Student: The target is UPF0125 protein GXP23_05470 from Gammaproteobacteria: MSDLSNYSSKDATTIHVEVIFALPDEQTVIEVELPGQATVDDAIRQSKIMEKYPEIDLEINKTGIFGKLTKRDTVLHPDDRVEIYRPLIADPKAIRKQRAKIRGKLKDY

The starting minibinder is: SERLRRFRRILRGNPAGQQAFYELIMEDPDGAAYAENENEGPDAFLERQLERFAAVSEERRQRILALFEPEERREILRLAQ

Co-folded model of the target and the binder:
């Protein structure tokens, strides 16, 4: 309790975290350096993993830390691993959303 | 706790394995609600994953184990007892 009141650490402190996305035959682990107050969402954005995998949609793909779902505004600790999960194959909501995105791309023509 | 620490270490080294155990939780009708419960600690969540692993079919267990190295498979089986 008292250690927080004597805390003089500043914005110069950074943390290192990992952001991962696992495919059946390929795994991506990206190391990211962030400020000490950074969130799950900050890590995902800083990693640019969504540029590498445009199919990631945070309204569909759930996220977690060490296998447990967590909210995107959760503050990170050093050495946390932010995990982006693939949706279940038999999740009708996720399947419907994915199909809608594909049809939307074709409609651009 | 040490048992769950070993499990966590195995999963950390294998993102595909982590995805598979995530799927075990989410396939259970109650799993999504459990996974989203902020009052559950990380140890309780890991314990739930081992329980789900033990409860599914032998075929499903073997498919999941195939994602891991042989020594890790033996440890997962011990931990799931």
């Amino acid at each position: 309790m008292s250690d927080l009141s004597n805390y003089s650490s500043k914005d110069a402190t950074t943390i290192h975290v990992e952001v991962i996305f696992a495919l059946p035959d390929e795994q991506t682990v990206i190391e990211v350096e962030l400020p000490g107050q950074a969130t799950v969402d900050d890590a995902i954005r800083q990693s640019k993993i969504m540029e590498k995998y445009p199919e990631i949609d945070l309204e569909i793909n759930k996220t977690g830390i060490f296998g447990k779902l967590t909210k995107r505004d959760t503050v990170l600790h050093p050495d946390d691993r932010v995990e982006i999960y693939r949706p279940l194959i038999a999740d009708p909501k996720a399947i419907r959303k994915q199909r809608a995105k594909i049809r939307g791309k074709l409609k651009d023509y | 706790s040490e048992r769950l620490r070993r499990f966590r270490r195995i999963l950390r080294g294998n993102p595909a394995g982590q995805q598979a155990f995530y799927e075990l939780i989410m396939e259970d009708p109650d799993g999504a609600a459990y996974a989203e419960n902020e009052n559950e600690g990380p140890d309780a969540f890991l314990e739930r994953q081992l329980e789900r692993f033990a409860a599914v079919s032998e075929e499903r267990r073997q498919r999941i184990l195939a994602l891991f190295e042989p020594e890790e498979r033996r440890e997962i089986l011990r931990l799931a007892q």

Tutor: All structures and binding outcomes here are predictions from modeled interfaces, not measurements.

Student: What happens with Glu36→Leu, Glu38→Arg and Glu40→Asp in a binder loop? Glu36 forms a salt bridge with target Lys62 and touches Leu69, Glu38 pairs with Lys71, and Glu40's backbone hydrogen-bonds to Lys68.

Tutor: Predicted binding is weaker, with no reliable placement on the target. Removing acids and adding arginine probably suits this lysine-rich patch poorly.

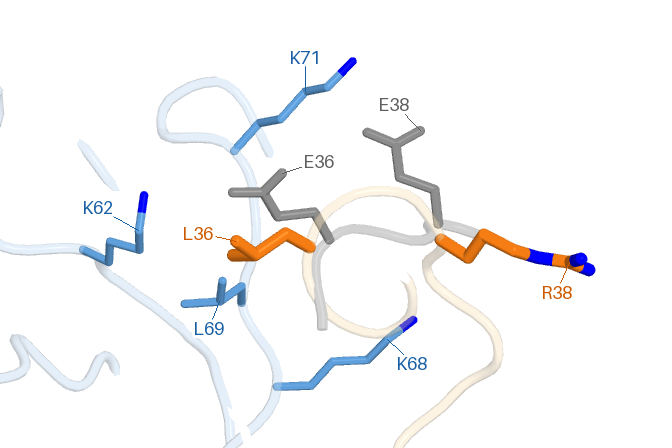
Glu38→Arg and Glu36→Leu overlaid on the earlier pose near Lys62 and Lys71, with old side chains gray, new ones orange and target residues blue. Each close-up shows one of several predicted models, with close polar atoms joined by dashes; the text goes by what most predictions agree on, which may be fewer bonds.

Student: What about Arg12→Asp, Asn14→His and Pro15→Phe? Arg12 pairs with target Glu18, touches Phe66 and hydrogen-bonds with Asp79 and Arg81. Asn14 grazes Gln27, and Pro15 rests against Ile20 and Gln27.

Tutor: Predicted affinity is lower, and the pose is uncertain. Aspartate would face acidic Glu18, a plausible source of repulsion.

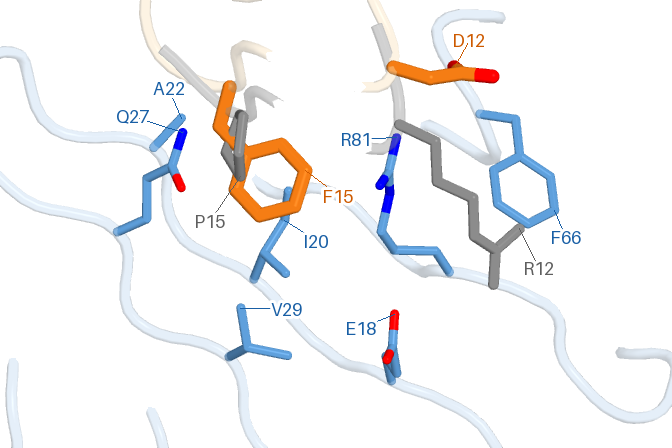
Pro15→Phe and Arg12→Asp with target Glu18, Ile20, Gln27 and Arg81.

Student: And Tyr22→Val, Glu36→Trp, Glu38→Gln and Gln49→Ser? Tyr22 lies against target Tyr85, the glutamates pair with Lys62 and Lys71, and Gln49 brushes Gly67.

Tutor: This is predicted to weaken binding. No dependable complex emerges, but losing an aromatic ring along with the salt bridges could explain it.

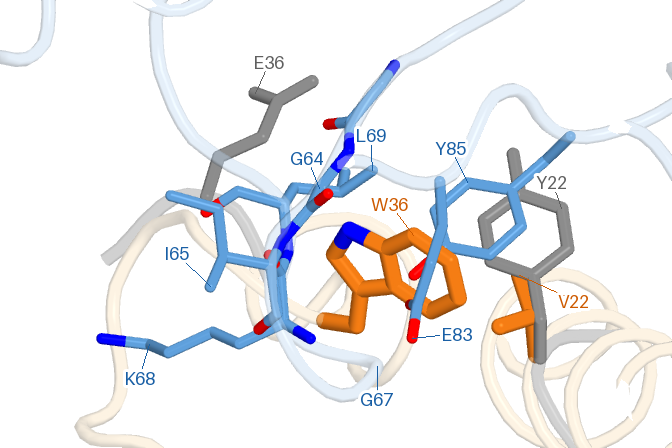
Glu36→Trp and Tyr22→Val overlaid on the earlier pose near target Leu69 and Tyr85.

Student: How do Phe21→Tyr, Asp43→Leu and Phe45→Ser fare? Only Phe45 has steady contacts, with target Gly67 and Lys68.

Tutor: Predicted binding is reduced, without a trustworthy pose. Serine would cover far less of that target loop, though the other mutations might disturb the binder's fold.

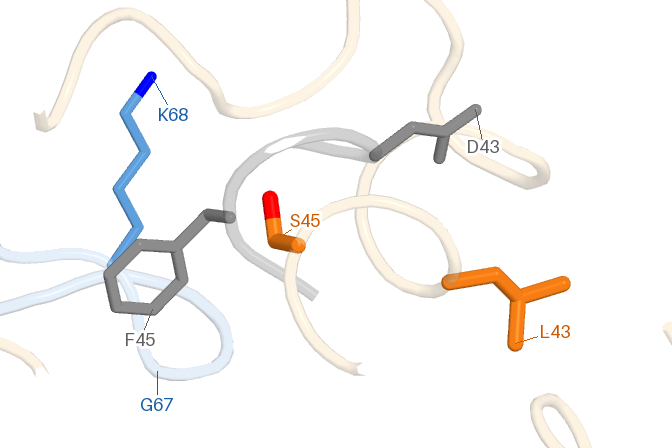
Phe45→Ser and Asp43→Leu with target Gly67 and Lys68.

Student: Suppose we combine Tyr22→Phe, Asn37→Phe and Glu38→Leu. The old residues meet target Tyr85, Lys68 and Lys71 respectively, Asn37 through its backbone.

Tutor: The combination is predicted to be damaging, and its placement is unresolved. Greasy side chains may be poor partners for the lysines, and the tyrosine hydroxyl goes too.

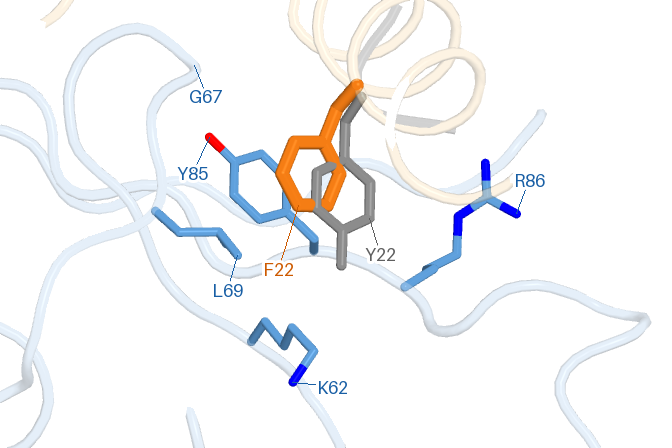
Tyr22→Phe overlaid on the earlier pose near target Leu69 and Tyr85.

Student: What of Glu23→Asn, Glu38→Asp and Glu40→Val? Glu23 leans on target Leu88, Glu38 pairs with Lys71, and Glu40's backbone bonds to Lys68.

Tutor: Predicted binding is much weaker, with no settled pose. Shorter side chains at 23 and 38 may fall short of their partners, even though aspartate keeps the charge.

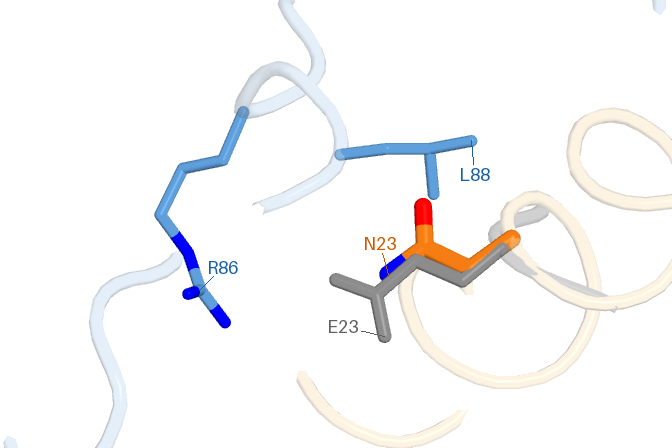
Glu23→Asn overlaid on the earlier pose near target Arg86 and Leu88.

Student: And Gln19→Tyr, Glu27→Phe and Glu38→Leu? Gln19 touches target Tyr85 and hydrogen-bonds to Arg86's backbone, Glu27 touches Leu88, and Glu38 pairs with Lys71.

Tutor: Predicted affinity is lower, and the arrangement is unclear. A bulky tyrosine probably cannot reproduce the glutamine amide's bond. Every variant replacing Glu38 has lost ground, but always with other mutations present.

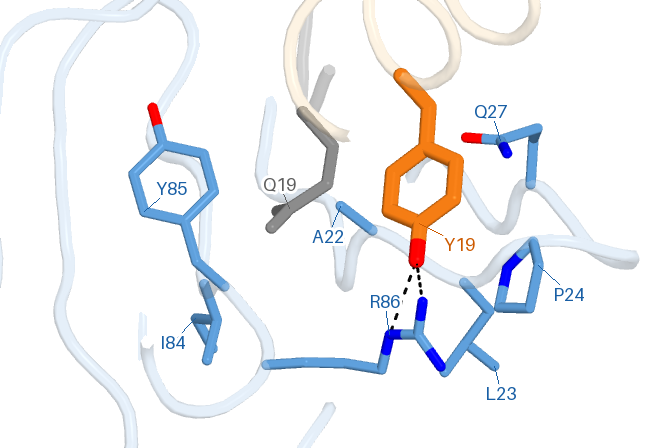
Gln19→Tyr with target Ala22, Tyr85 and Arg86.

Student: What does Gly31→Ala do alone? This glycine, in the binder's third helix, has no steady target contact.

Tutor: It is predicted to weaken binding and leaves the pose in doubt. Contacts don't explain this; perhaps the added methyl crowds the binder's own fold. The starting design remains the running best.

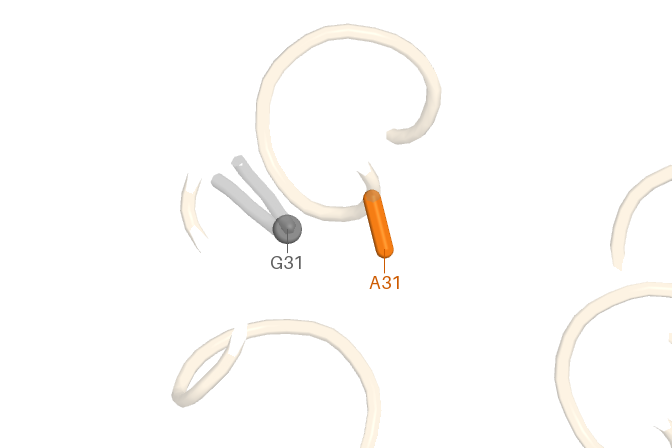
Gly31→Ala, with no target residue close enough to draw.

Student: How about Arg8→Lys, Met26→Tyr, Glu27→Met and Gln49→His? Arg8 has no steady partner, Met26 touches target Leu69, Glu27 touches Leu88, and Gln49 skims Gly67.

Tutor: Predicted binding is much stronger, making this the running best. Tyr26 lies against target Lys68 and Leu69 and hydrogen-bonds to Leu69's backbone. Lys8 reaches Phe66, His49 settles against Gly67, and Met27 only grazes Leu88. Binder Gln18 and Pro42 gain contacts with target Phe66 and Ile65, while binder residues 35 to 37 lose theirs with Lys68 and Leu69. Closer coverage of this target loop probably helps, though no single mutation can take the credit.

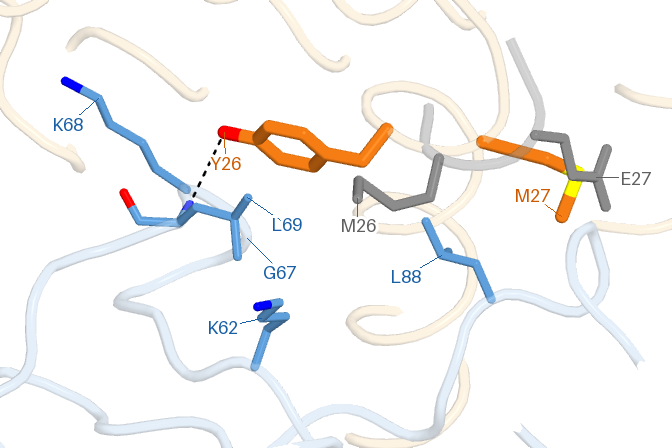
Met26→Tyr and Glu27→Met with target Lys68, Leu69 and Leu88.

Student: On that background, what does Gln18→Val do? Gln18, in the second helix, sits against target Phe66 and Glu83.

Tutor: Predicted binding is improved, and valine is carried forward. It keeps the same partners, while binder Gln19 gains contact with target Ala22. A compact, nonpolar side chain likely fits beside the phenylalanine ring better than a flexible amide.

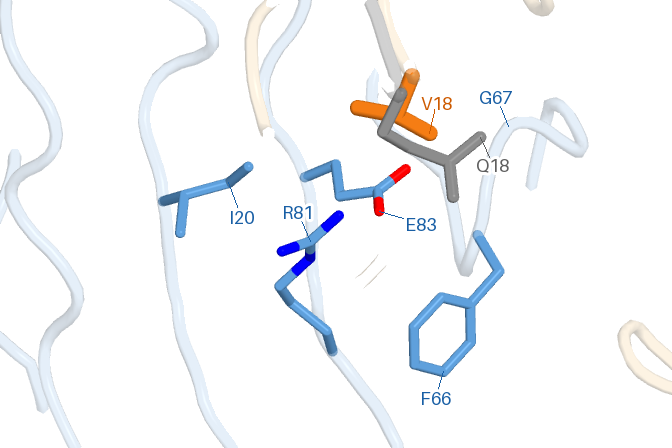
Gln18→Val with target Ile20, Phe66 and Glu83.

Student: What about Arg12→Gln, Ala16→Glu, Tyr26→Arg and Leu46→Met? Arg12 engages target Glu18, Phe66, Asp79 and Arg81, and Tyr26 bonds to Leu69 and touches Leu88. Ala16 and Leu46 lightly brush Pro24 and Phe66 respectively.

Tutor: Predicted affinity is far lower, with no credible pose. Glutamine cannot form the salt bridge, and arginine at 26 brings charge beside target leucines, so either could contribute.

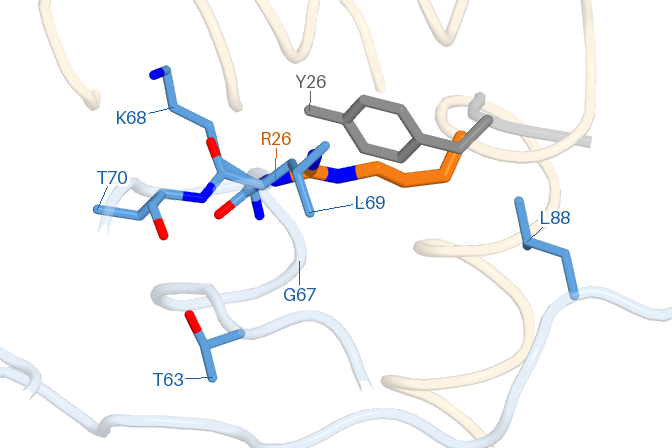
Tyr26→Arg overlaid on the earlier pose near target Lys68, Leu69 and Leu88.

Student: And Lys8→Arg, Pro15→Ile and Asp43→Glu? Lys8 touches target Phe66, Pro15 touches Ile20 and Gln27, and Asp43 has no steady partner.

Tutor: These are predicted to strengthen binding, so all enter the running best. Ile15 keeps proline's partners, adds target Ala22 and hydrogen-bonds through its backbone to Gln27. Arg8 stays against Phe66 and bonds to Asp79's backbone. Glu43 has no steady contact, and binder His49 loses a bond to Phe66's backbone. Isoleucine offers more nonpolar surface and a backbone NH that proline lacks, which may help, although the restored arginine could matter too.

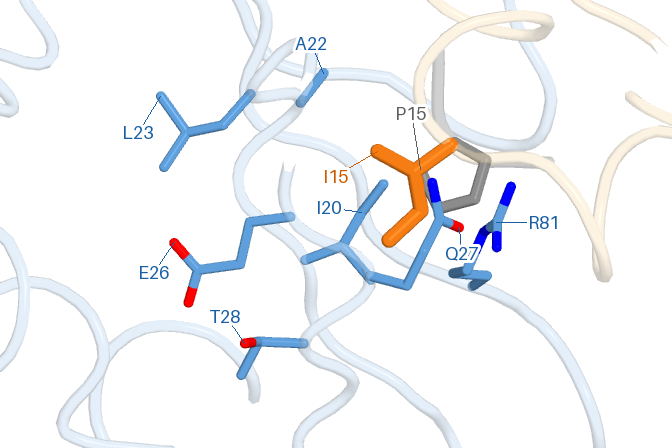
Pro15→Ile with target Ile20, Ala22 and Gln27.

Student: How do Leu11→Ala, Tyr22→Trp and Ala35→Lys compare? Leu11's backbone bonds to target Arg81, Tyr22 now nestles among Leu69, Tyr85 and Leu88, and Ala35 lacks a steady contact.

Tutor: Predicted binding is sharply reduced, and the placement is unreliable. Tryptophan may be too large for that site, or shrinking Leu11 may loosen the binder's first helix.

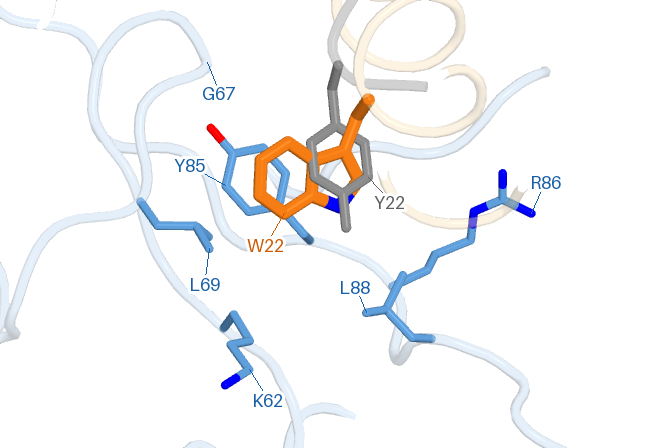
Tyr22→Trp with target Leu69, Tyr85 and Leu88.

Student: What about Tyr22→Phe, Met27→Asp and Pro29→Glu? Tyr22 has those same neighbors, Met27 rests on target Leu88, and Pro29 has no steady partner.

Tutor: Predicted binding is weaker. Phe22 keeps the contacts and adds target Lys62, but Asp27 only skims Leu88, Ile89 and Ala90, and Glu29 grazes Ala90. Binder Phe45 gains contact with target Gly67, while Ile15 loses its backbone bond and Val18 and Pro42 leave Phe66 and Ile65. Acids beside a nonpolar stretch may shift the whole fit.

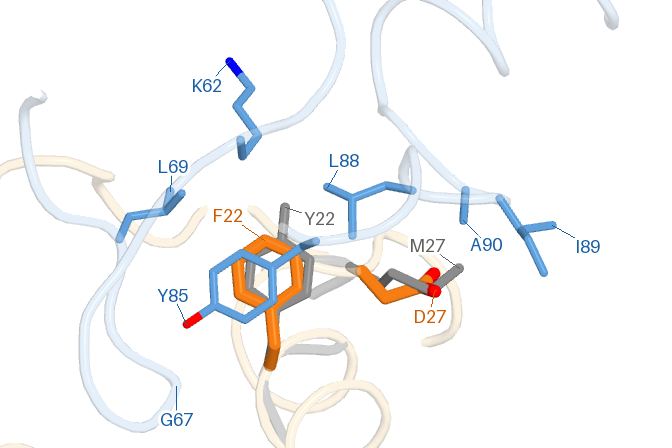
Tyr22→Phe and Met27→Asp with target Leu69, Tyr85 and Leu88.

Student: And Ile15→Pro, Val18→Met, Met27→Glu and Phe45→Ser? Ile15 meets target Ile20, Ala22 and Gln27, Val18 meets Phe66 and Glu83, Met27 meets Leu88, and Phe45 meets Lys68.

Tutor: They are predicted to be very damaging, and no firm pose results. Proline cannot donate the backbone hydrogen bond, and the longer methionine may crowd valine's site, but the effects cannot be separated.

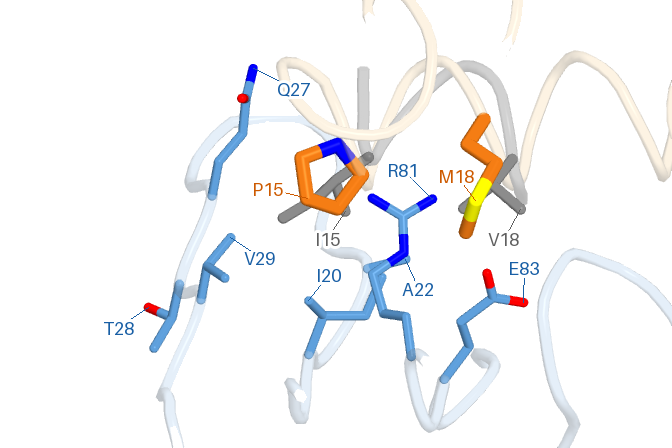
Ile15→Pro and Val18→Met with target Ile20, Gln27 and Glu83.

Student: What happens with Ala16→Val, Glu23→Gln, Asp28→Val and Glu36→Asp? Ala16 brushes target Leu23, Pro24 and Gln27, Glu23 touches Leu88, and the other two have no steady contacts.

Tutor: Predicted affinity is much lower, with the pose uncertain. The contacts offer little explanation, though valine might be cramped at 16 or distort the binder's loop at 28.

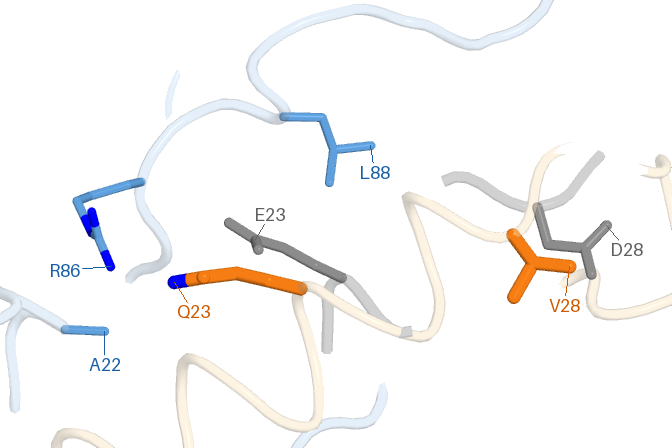
Glu23→Gln and Asp28→Val overlaid on the earlier pose near target Arg86 and Leu88.

Student: How about Phe7→Leu, Tyr26→Glu and Phe45→Ser? Phe7 has no steady partner, Tyr26 touches target Leu69 and bonds to its backbone, and Phe45 lies against Lys68.

Tutor: Predicted binding is greatly reduced. Leu7 stays off the interface, and Glu26 and Ser45 still touch Leu69 and Lys68, but the hydrogen bond from 26 disappears. Binder Ile15 loses its backbone bond too, while Tyr22 gains contact with target Gly67. Glutamate cannot donate a bond as tyrosine does, and losing the rings probably thins the packing.

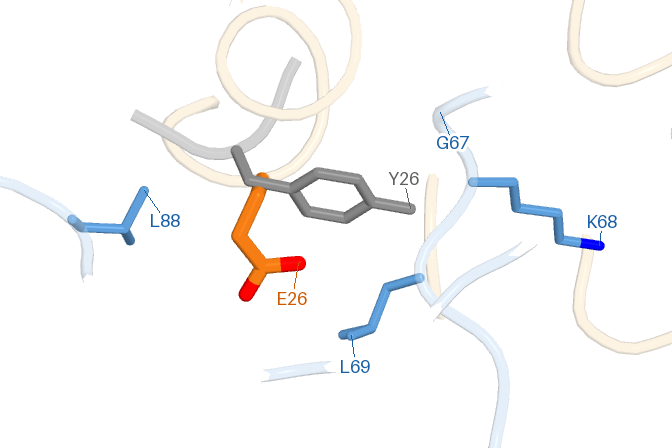
Tyr26→Glu with target Lys68, Leu69 and Leu88.

Student: And Arg12→Leu, Glu23→Ala and His49→Gln? Arg12 pairs with target Glu18, touches Phe66 and bonds with Asp79 and Arg81. Glu23 touches Leu88, and His49 now bonds to Gly67's backbone.

Tutor: This variant is predicted to weaken binding greatly. Leu12 retains the Phe66 contact and its backbone bond to Arg81, but loses the salt bridge and the Asp79 bond. Ala23 still touches Leu88, Gln49 only brushes Phe66 and Gly67, and binder Pro42 leaves target Ile65. Packing alone apparently cannot replace those polar links.

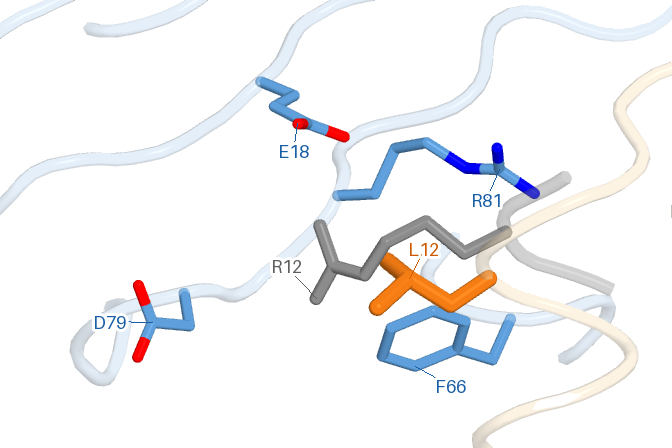
Arg12→Leu with target Glu18, Phe66, Asp79 and Arg81.

Student: Which design is best overall?

Tutor: The one carrying Pro15→Ile, Gln18→Val, Met26→Tyr, Glu27→Met, Asp43→Glu and Gln49→His, with arginine back at 8. Its predicted binding is much stronger than the starting design's, and its interface is modeled with confidence.

Its sequence is: SERLRRFRRILRGNIAGVQAFYELIYMDPDGAAYAENENEGPEAFLERHLERFAAVSEERRQRILALFEPEERREILRLAQ

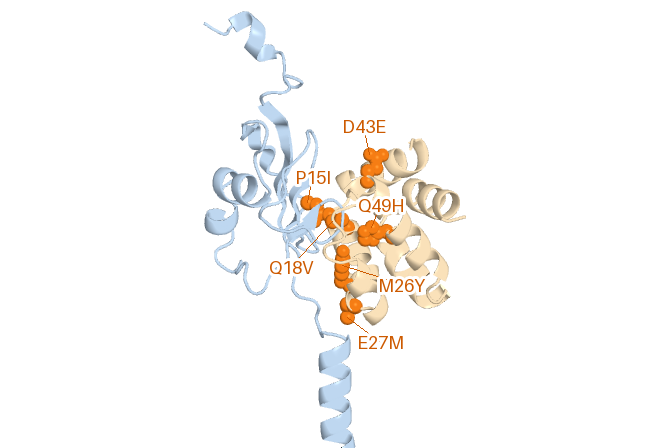
The final complex, with the target pale blue, the binder pale orange and side chains that differ from the start as orange spheres.

Student: So what does this target want from a binder?

Tutor: In the first helix, the predictions favor arginines at 8 and 12, which lie against target Phe66 and bond to Asp79's backbone, with Arg12 also pairing with Glu18. Along the second helix, they favor branched nonpolar residues at 15 and 18, facing target Ile20, Ala22 and Phe66, and a glutamine at 19 to bond with Arg86's backbone. Tyrosines at 22 and 26 cover target Leu69, with Tyr22 also reaching Tyr85, while the long side chains of Glu23 and Met27 meet Leu88. Binder Glu40, Pro42, Phe45 and His49 hold the target loop from Ile65 to Lys68.

The predictions argue against removing the positive charge at 12, putting proline at 15, resizing the ring at 22, placing charge at 26 or an acid at 27, and shrinking Phe45. They also favor keeping Gly31. Only Gln18→Val and Gly31→Ala appear alone, so the other preferences are inferred from combined mutations.